The target is an ADF-H domain-containing protein from Chytridiomycetes.

Target sequence: MIYMLKHSRKAKSNAALILKIDIQSLTVIKDQFFDDAALADIAEELPDSTPRFLVVSYEMKHRDGRISYPLVGIYYNPTGSSTNNRMLYASTSSHLFQKADITGKVFDVTDPEELTDEWMIQKLEASLTRP

Starting nanobody, numbered sequentially rather than by an antibody scheme: QVQLAESGGGLVQAGGSLRLSCAASGRDSSLDMMGWFRQAPGKERDFVAGIIGEVGITYYADSVKGRFTITRDNYKNTLYLQMDSLKPEDTAVYYCKGVSFAGLGRLPIEVWGQGTLVTVSS

Folding the sequences together gives this model.
């Protein structure tokens, strides 16, 4: 799954993978994949009352003109989620992202409207200045 | 690397009970998800019950809810399925499934047992 993000088109735009836990098959599956999307478009596809895991290859434009594509993990946990869903996703999120080698760049989102370029840049800059 | 071995299947009359066991062995036998599936003759393999995460949140198919109970003994690395009030339509080969996360860039590692036959006579 992350391999698709790192190698898909090597695009000059955002790529994203939305994952969900599928009870009927008892595994983690792809919910949706974006090869070229603004964060707002990705946010529109997030459900109102069910958590998701997101992995985003974000096109980050730096002040010196350099462009990078950091990989960001997002734990989307909307306030409308049932207690069972919140517990289910919370109990698996750290292990899932830890095995994905995205430690240090995993952020929580509870409202799709939080997922903006301003928010992302602020989070990434704060993450990069840490020791 | 992880191996699953089911036991406890057999023939039972309707209304009876059985307890299935699934022993996990090998390296990294602490699985992120475990569960039971069943396959009746000529049908697809269907979800029966699952237990997910370290807390052990349980899920059941509607057809078995209230009659079946899934439990896990983490010390023995063994999954159980207590089946009560059995019906002829519960007749199937029951499979244990385990899932371990390998990372988001990799497919989850899925392992299946060999299956154990449960026959419920009317």
């Amino acid at each position: 799954m992350i391999y698709m993000l790192k190698h898909s088109r090597k695009a000059k735009s955002n790529a994203a993978l939305i994952l969900k836990i599928d009870i009927q098959s008892l595994t983690v599956i792809k919910d949706q994949f974006f090869d070229d999307a603004a964060l707002a478009d990705i946010a529109e596809e997030l459900p109102d009352s069910t958590p998701r895991f997101l992995v985003v290859s974000y096109e980050m434009k730096h002040r010196d003109g350099r462009i990078s594509y950091p990989l960001v993990g997002i734990y989307y946990n909307p306030t409308g989620s049932s207690t069972n869903n919140r517990m289910l996703y919370a109990s698996t999120s750290s292990h899932l992202f830890q095995k994905a080698d995205i430690t240090g760049k995993v952020f929580d989102v509870t409202d799709p409207e939080e997922l903006t370029d301003e928010w992302m840049i602020q989070k990434l800059e704060a993450s990069l200045t840490r020791p | 690397q992880v191996q699953l071995a089911e036991s406890g299947g057999g023939l039972v009359q309707a209304g009876g009970s059985l307890r299935l066991s699934c022993a996990a062995s090998g390296r990294d036998s602490s699985l992120d998800m475990m569960g039971w599936f069943r396959q009746a003759p000529g049908k697809e393999r269907d979800f029966v019950a699952g237990i997910i995460g370290e807390v052990g949140i349980t899920y059941y198919a509607d057809s078995v809810k209230g009659r079946f109970t899934i439990t896990r003994d983490n010390y023995k690395n063994t999954l159980y399925l207590q089946m009560d009030s059995l019906k002829p339509e519960d007749t199937a080969v029951y499979y244990c499934k385990g899932v371990s996360f390998a990372g988001l860039g990799r497919l989850p590692i899925e392992v299946w047992g060999q299956g154990t036959l449960v026959t419920v006579s009317s």

Every structure and binding outcome here comes from computation rather than experiment.

Problem: Explain whether mutating the binder's Gly53 to Arg and Tyr59 to Phe in CDR2, with Phe101 to Tyr in CDR3, is predicted to gain or lose affinity compared with the starting design.

Solution: It loses a great deal of predicted affinity, so the start remains the running best. Originally, Gly53 grazes target Ser91, Tyr59 rests on target Ile23 and Leu88, and Phe101 lies against target Val28, Thr92, Leu96 and Lys99. The variant has no reliable pose, so no single mutation can be blamed.

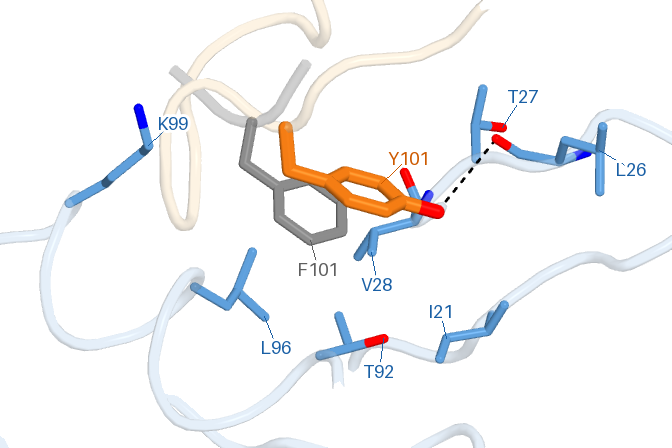
Phe101 to Tyr near target Val28, Thr92, Leu96 and Lys99, with the old side chain gray, the new one orange and target residues blue. Dashes in these pictures mark polar contacts in a single prediction; the text follows the consensus of the predictions, so the two can differ.

Problem: Is it correct to say that Gly53 to Ser, with Leu104 to Ile in CDR3, outperforms the running best in predicted binding?

Solution: Incorrect; it underperforms in the prediction and is dropped. Leu104 contacts a hydrophobic patch of target Ile2, Leu19, Val55, Leu96, Phe97 and Ala100. Ile104 keeps all but Leu19 and adds a backbone hydrogen bond to Leu96. Ser53 finds no steady partner, while binder Ile52 loses target Leu26, and binder Ile57 and Tyr59 lose target Leu88. This loosening of CDR2 may explain the decline.

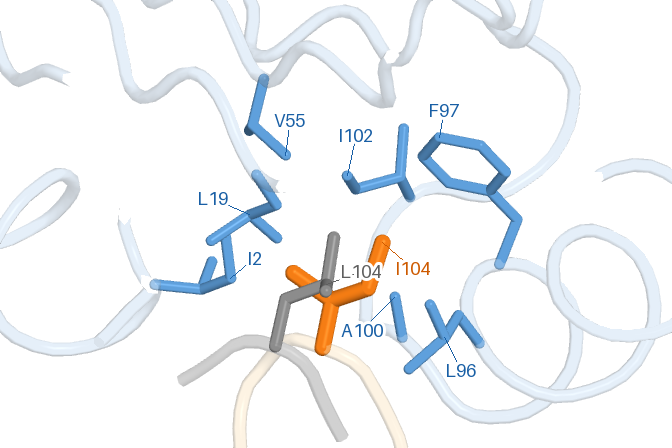
Leu104 to Ile among target Ile2, Leu19, Val55, Leu96, Phe97 and Ala100.

Problem: If we mutate Ser30 to Asn in CDR1, Ile57 to Leu in CDR2 and Leu104 to Arg, do we lose predicted affinity?

Solution: No, predicted affinity is roughly kept, and the running best stands. Binder position 30 has no steady contact either way, and Leu57 covers target Met87 and Leu88 as isoleucine does. Charged Arg104 leaves the hydrophobic patch and only brushes target Lys99, while binder Gly105 loses its backbone bond to target Met1. The patch may matter less than it appears to.

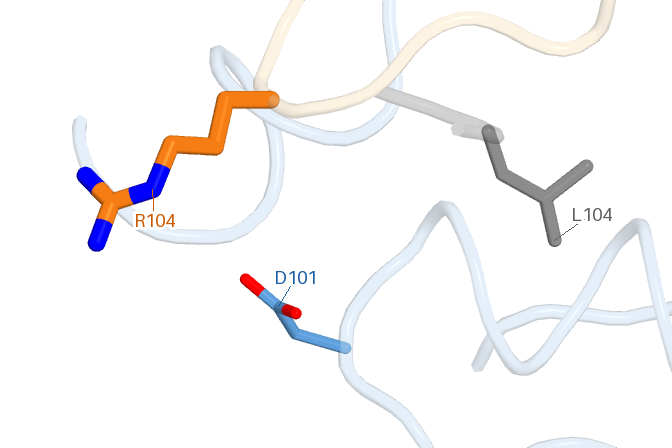
Leu104 to Arg near target Asp101, with the old binder laid onto the new pose.

Problem: Is Leu104 to Ala deleterious to predicted binding?

Solution: No, it is about neutral in the model and is not adopted. Ala104 gives up the hydrophobic patch and makes a backbone hydrogen bond with target Lys99. Binder Ser100 and Gly105 lose their bonds to target Lys99 and Met1, respectively. Since this mutation comes alone, a large side chain at 104 appears dispensable.

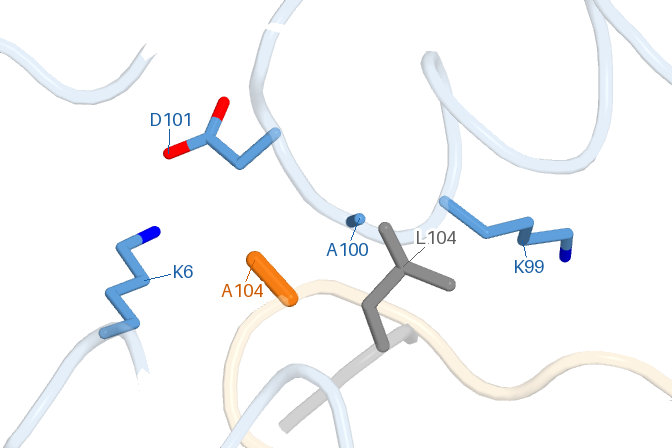
Leu104 to Ala near target Lys99, Ala100 and Asp101, with the old binder laid onto the new pose.

Problem: Explain whether Ile57 to Leu and Tyr59 to Trp, with Gly103 to Leu in CDR3, gain or lose predicted affinity compared with the running best.

Solution: The variant loses predicted affinity heavily and is discarded, with no dependable pose. Leu57 is tolerated in an earlier step, so suspicion falls on the other mutations. Tryptophan may fit poorly by target Ile23 and Leu88, or leucine may restrict the loop where flexible Gly103 skims target Lys99 and Ala100.

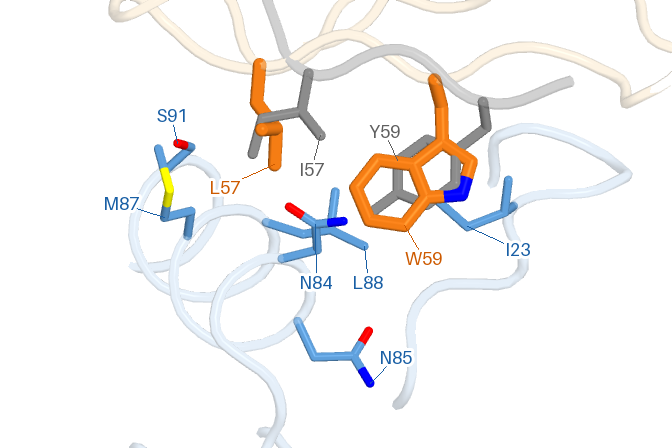
Tyr59 to Trp and Ile57 to Leu near target Ile23, Asn84, Met87 and Leu88.

Problem: Is it correct to say that Leu104 to Val outperforms the running best in predicted binding?

Solution: Incorrect; predicted performance is on par, so leucine stays. The shorter Val104 rests on target Ala100 and Asp101, and binder Ser100 and Phe101 lose their hydrogen bonds to target Lys99. This part of CDR3 seems able to rearrange at little cost.

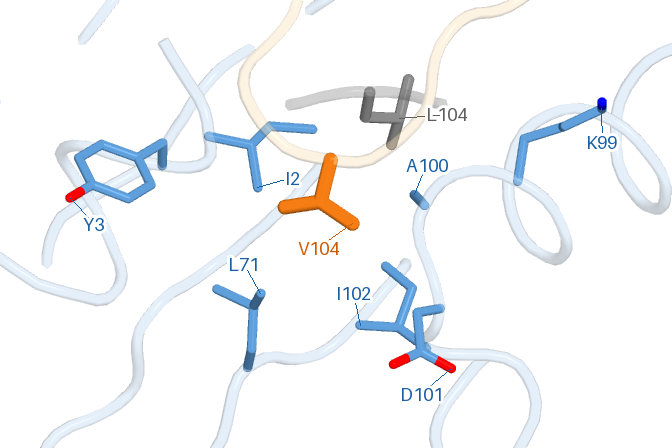
Leu104 to Val near target Lys99, Ala100 and Asp101.

Problem: If we mutate Tyr59 to Trp and Leu104 to Pro, do we lose predicted affinity?

Solution: Yes, predicted affinity falls sharply, and the running best is unchanged. No trustworthy pose emerges. Trp59 again accompanies a large loss, but proline, which constrains the backbone and lacks an amide hydrogen, could be harmful even at a tolerant position.

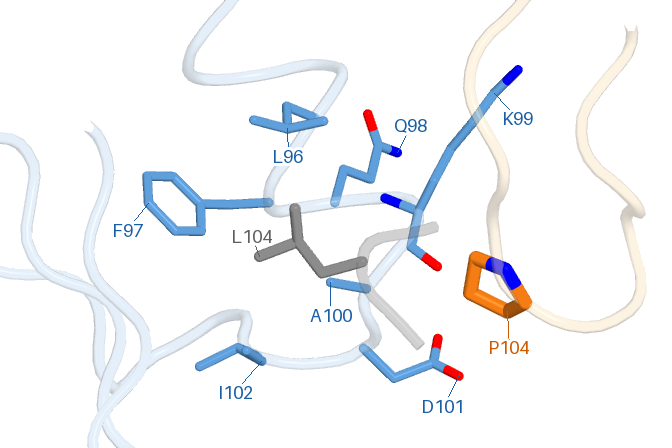
Leu104 to Pro near target Leu96, Phe97 and Ala100, with the variant laid onto the earlier design's pose.

Problem: Is Lys97 to Thr, at the base of CDR3, deleterious to predicted binding?

Solution: Yes, it is strongly deleterious in the model, so lysine stays. Lys97 donates a hydrogen bond to the backbone of target Ser25, and the variant cannot be placed with confidence. Threonine is probably too short to reach, which suggests that this bond anchors the binder.

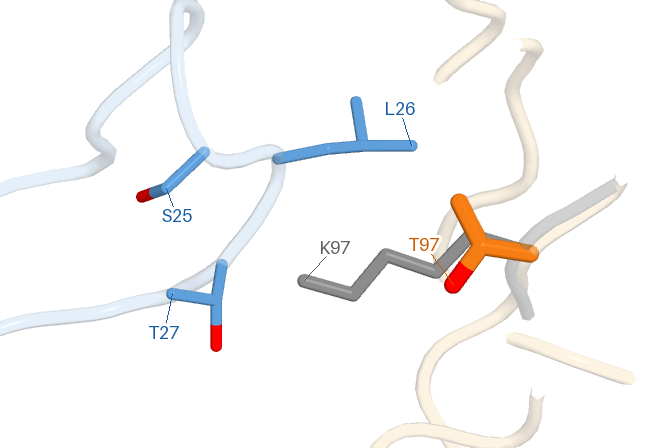
Lys97 to Thr near target Ser25, Leu26 and Thr27, with the variant laid onto the earlier design's pose.

Problem: Explain whether Val55 to Leu and Ile57 to Leu, both in the binder's CDR2, gain or lose predicted affinity compared with the running best.

Solution: The variant gains predicted affinity and becomes the running best. Binder Val55 has no steady contact, whereas the longer Leu55 reaches target Ser91. Leu57 keeps target Met87 and Leu88, and binder Tyr59 gains a hydrogen bond to target Asn84, although Gly105 loses its bond to target Met1. Fuller coverage of this helix plausibly explains the pair's gain.

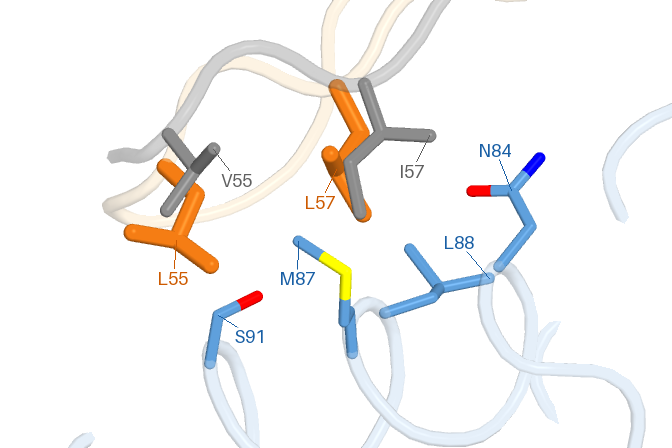
Ile57 to Leu and Val55 to Leu beside target Asn84, Met87, Leu88 and Ser91.

Problem: Is it correct to say that Leu55 to Trp with Leu57 to Tyr outperforms the running best in predicted binding?

Solution: Correct; it outperforms the reference in the prediction, and both mutations carry forward. Trp55 spreads over target Met87, Ala90 and Ser91. Tyr57 keeps leucine's contacts and hydrogen-bonds to target Asn84, while Tyr59 loses that bond and its contact with target Leu88. The backbones of binder residues 52, 54 and 55 now bond to target Ser91. The helix evidently has room for aromatic rings here.

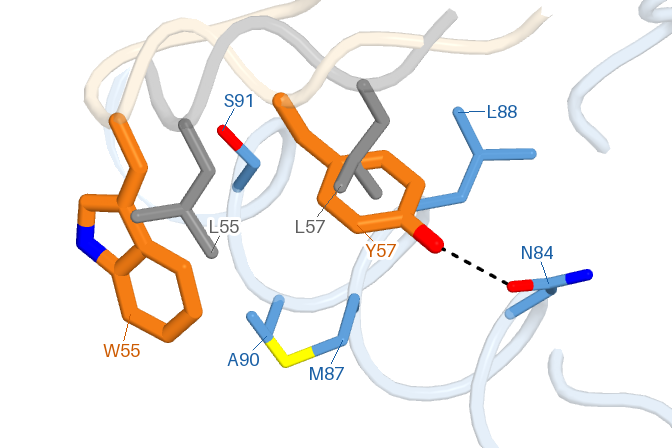
Leu57 to Tyr and Leu55 to Trp beside target Asn84, Met87, Leu88, Ala90 and Ser91.

Problem: If we mutate Tyr59 to Trp, along with Ser100 to Thr and Phe101 to Tyr in CDR3, do we lose predicted affinity?

Solution: Yes, predicted affinity falls steeply, and the variant is set aside. Trp59 keeps target Ile23 and Asn84 and adds Leu88, while Thr100, like serine, only grazes target Lys99. Tyr101 loses contact with target His95 and the backbone bond to Lys99, and binder Ile52 and Glu54 lose their bonds to target Ser91. The added hydroxyl at 101 may suit its largely nonpolar site poorly, but its effect is not isolated.

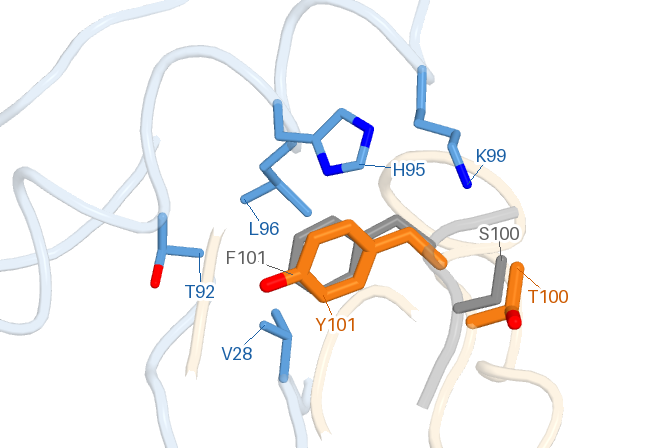
Phe101 to Tyr and Ser100 to Thr near target Val28, Thr92, His95, Leu96 and Lys99.

Problem: Is Pro108 to Val in CDR3 deleterious to predicted binding?

Solution: No, it is predicted to be advantageous and joins the running best. Both side chains make only glancing contact with target Thr27 and Val28, so local contacts do not explain the gain. Elsewhere, binder Asp32, Tyr57 and Tyr59 gain packing on target His95, Ser91 and Leu88, respectively, while Asp32's salt bridge to target Lys99 and two bonds to Ser91 disappear. Removing proline's constraint may let the binder settle differently.

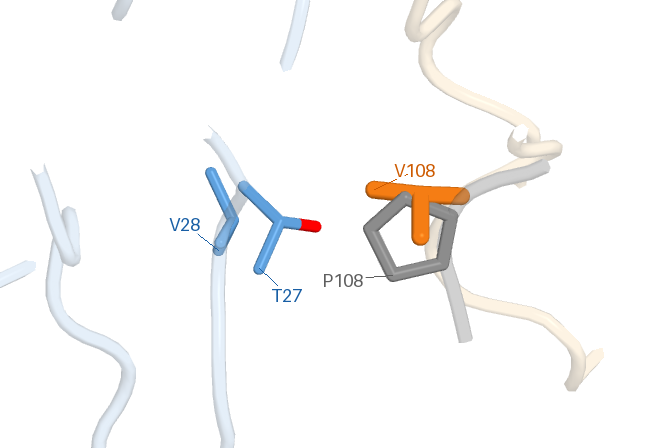
Pro108 to Val beside target Thr27 and Val28.

Problem: Explain whether Gly35 to Tyr in CDR1 and Glu110 to Ala in CDR3 gain or lose predicted affinity compared with the running best.

Solution: The variant loses much predicted affinity and is not kept. It has no convincing pose. Gly35 sits close to target Leu26, where a ring might not fit, and alanine cannot make Glu110's hydrogen bond to target Thr27. Either mutation could be responsible.

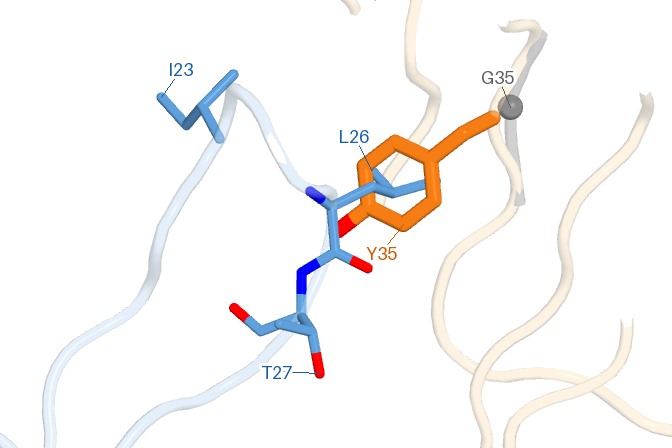
Gly35 to Tyr near target Ile23, Leu26 and Thr27, with the variant laid onto the earlier design's pose.

Problem: Is it correct to say that Glu54 to Pro and Thr58 to Ile in CDR2, with Arg106 to Val in CDR3, outperform the running best in predicted binding?

Solution: Incorrect; predicted performance is about level, and none is retained. Pro54 packs against target Ser91 in place of Glu54's backbone hydrogen bond, perhaps an even trade. Binder positions 58 and 106 have no steady target contact before or after.

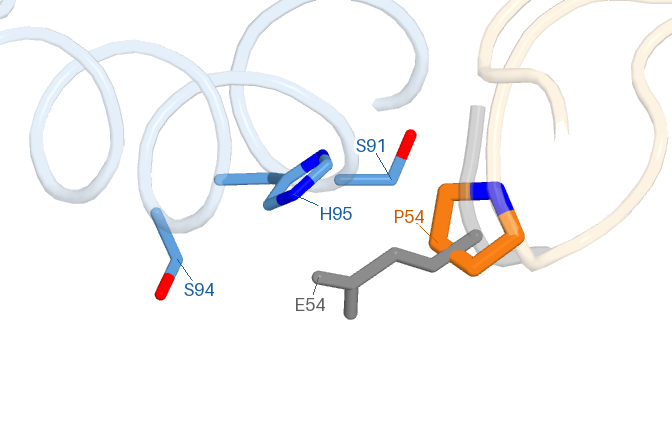
Glu54 to Pro near target Ser91, Ser94 and His95.

Problem: If we mutate Ile52 to Pro and Gly53 to Leu in CDR2, along with Phe101 to Ile, do we lose predicted affinity?

Solution: Yes, predicted affinity drops greatly, and the running best holds. No reliable pose remains. The mutations could disturb Ile52's packing on target Leu26 and Leu88, crowd target Ser91 and Thr92 beside Gly53, or underfill the site of Phe101's ring. These possibilities cannot be separated.

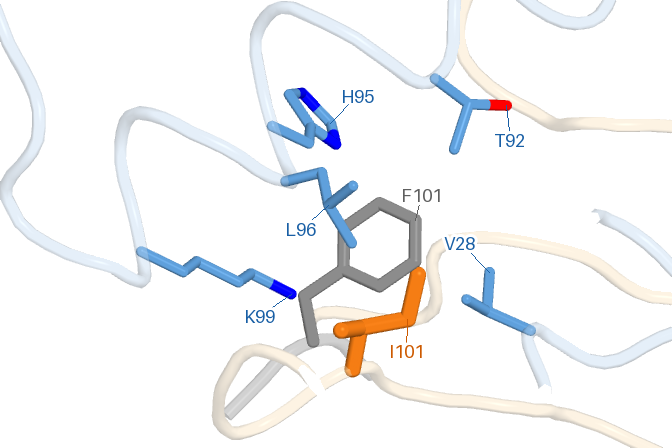
Phe101 to Ile among target Val28, Thr92, His95, Leu96 and Lys99.

Problem: Is Leu31 to Ala in CDR1, with Trp55 to Leu and Tyr57 to Leu, deleterious to predicted binding?

Solution: No, the combination is advantageous in the model and becomes the running best. Binder position 31 has no steady contact either way. Leu55 keeps only target Ser91, Leu57 trades Ser91 for Leu88 while keeping Met87, and Tyr59 regains its hydrogen bond to target Asn84. This undoes an earlier favorable pair of mutations, but now alongside Ala31 and Val108, so the preferred size at 55 and 57 may depend on the surrounding loops.

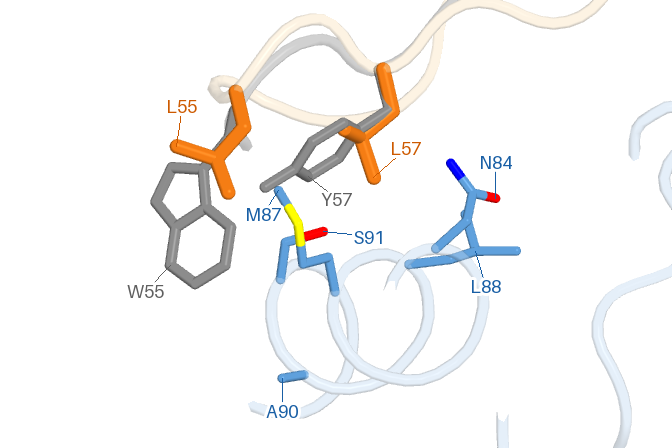
Tyr57 to Leu and Trp55 to Leu beside target Asn84, Met87, Leu88, Ala90 and Ser91.

Problem: Explain whether Ile52 to Phe, Phe101 to Tyr and Gly103 to Glu gain or lose predicted affinity compared with the running best.

Solution: The variant loses predicted affinity and is dropped. Phe52 adds target Ile21 and Ile23 to its contacts, but binder Met33 loses Ile21 and Tyr59 loses target Asn84. Tyr101 slips off target Val28, and Glu103 only brushes target Lys99. The larger side chains may displace useful contacts, though no one mutation is isolated.

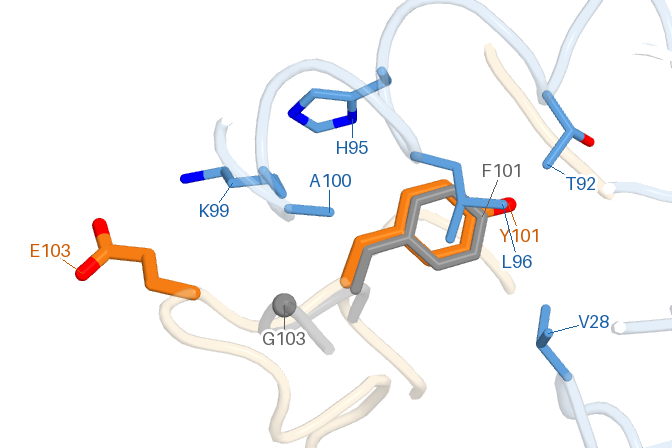
Phe101 to Tyr and Gly103 to Glu near target Val28, Thr92, His95, Leu96 and Lys99.

The overall best design carries Leu31 to Ala, Val55 to Leu, Ile57 to Leu and Pro108 to Val. It is predicted to bind far better than the start, with a confidently modelled interface.

Final sequence: QVQLAESGGGLVQAGGSLRLSCAASGRDSSADMMGWFRQAPGKERDFVAGIIGELGLTYYADSVKGRFTITRDNYKNTLYLQMDSLKPEDTAVYYCKGVSFAGLGRLVIEVWGQGTLVTVSS

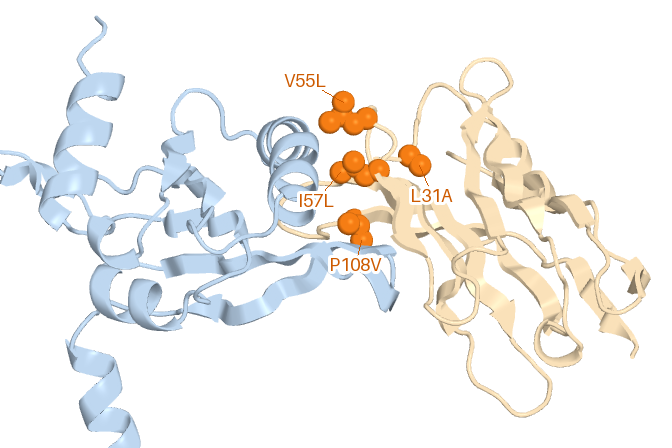
The whole final complex, with the target pale blue, the binder pale orange and the side chains that differ from the start as orange spheres.

Against this target, the predictions favor hydrophobic coverage of two neighboring surfaces, secured by a few hydrogen bonds. Around target Ile23 to Thr27, binder Met33, Phe37, Phe47 and Ile52 supply the packing, the long Lys97 reaches the backbone of target Ser25 and Leu26, and Glu110 bonds to Thr27. Along the helix from target Asn84 to Lys99, they favor leucines at binder 55 and 57, with aromatics also workable, Tyr59 bonded to Asn84, Asp32 bonded to His95, and Phe101 against Thr92 and Leu96. Valine is preferred to proline at binder 108, while 104 accepts alanine or valine without benefit.

The clearest thing to avoid is shortening Lys97. Every variant that replaces Tyr59, Phe101 or Ile52, or enlarges Gly35, Gly53 or Gly103, also fares worse in the predictions, but always alongside other mutations, so those cautions are less certain.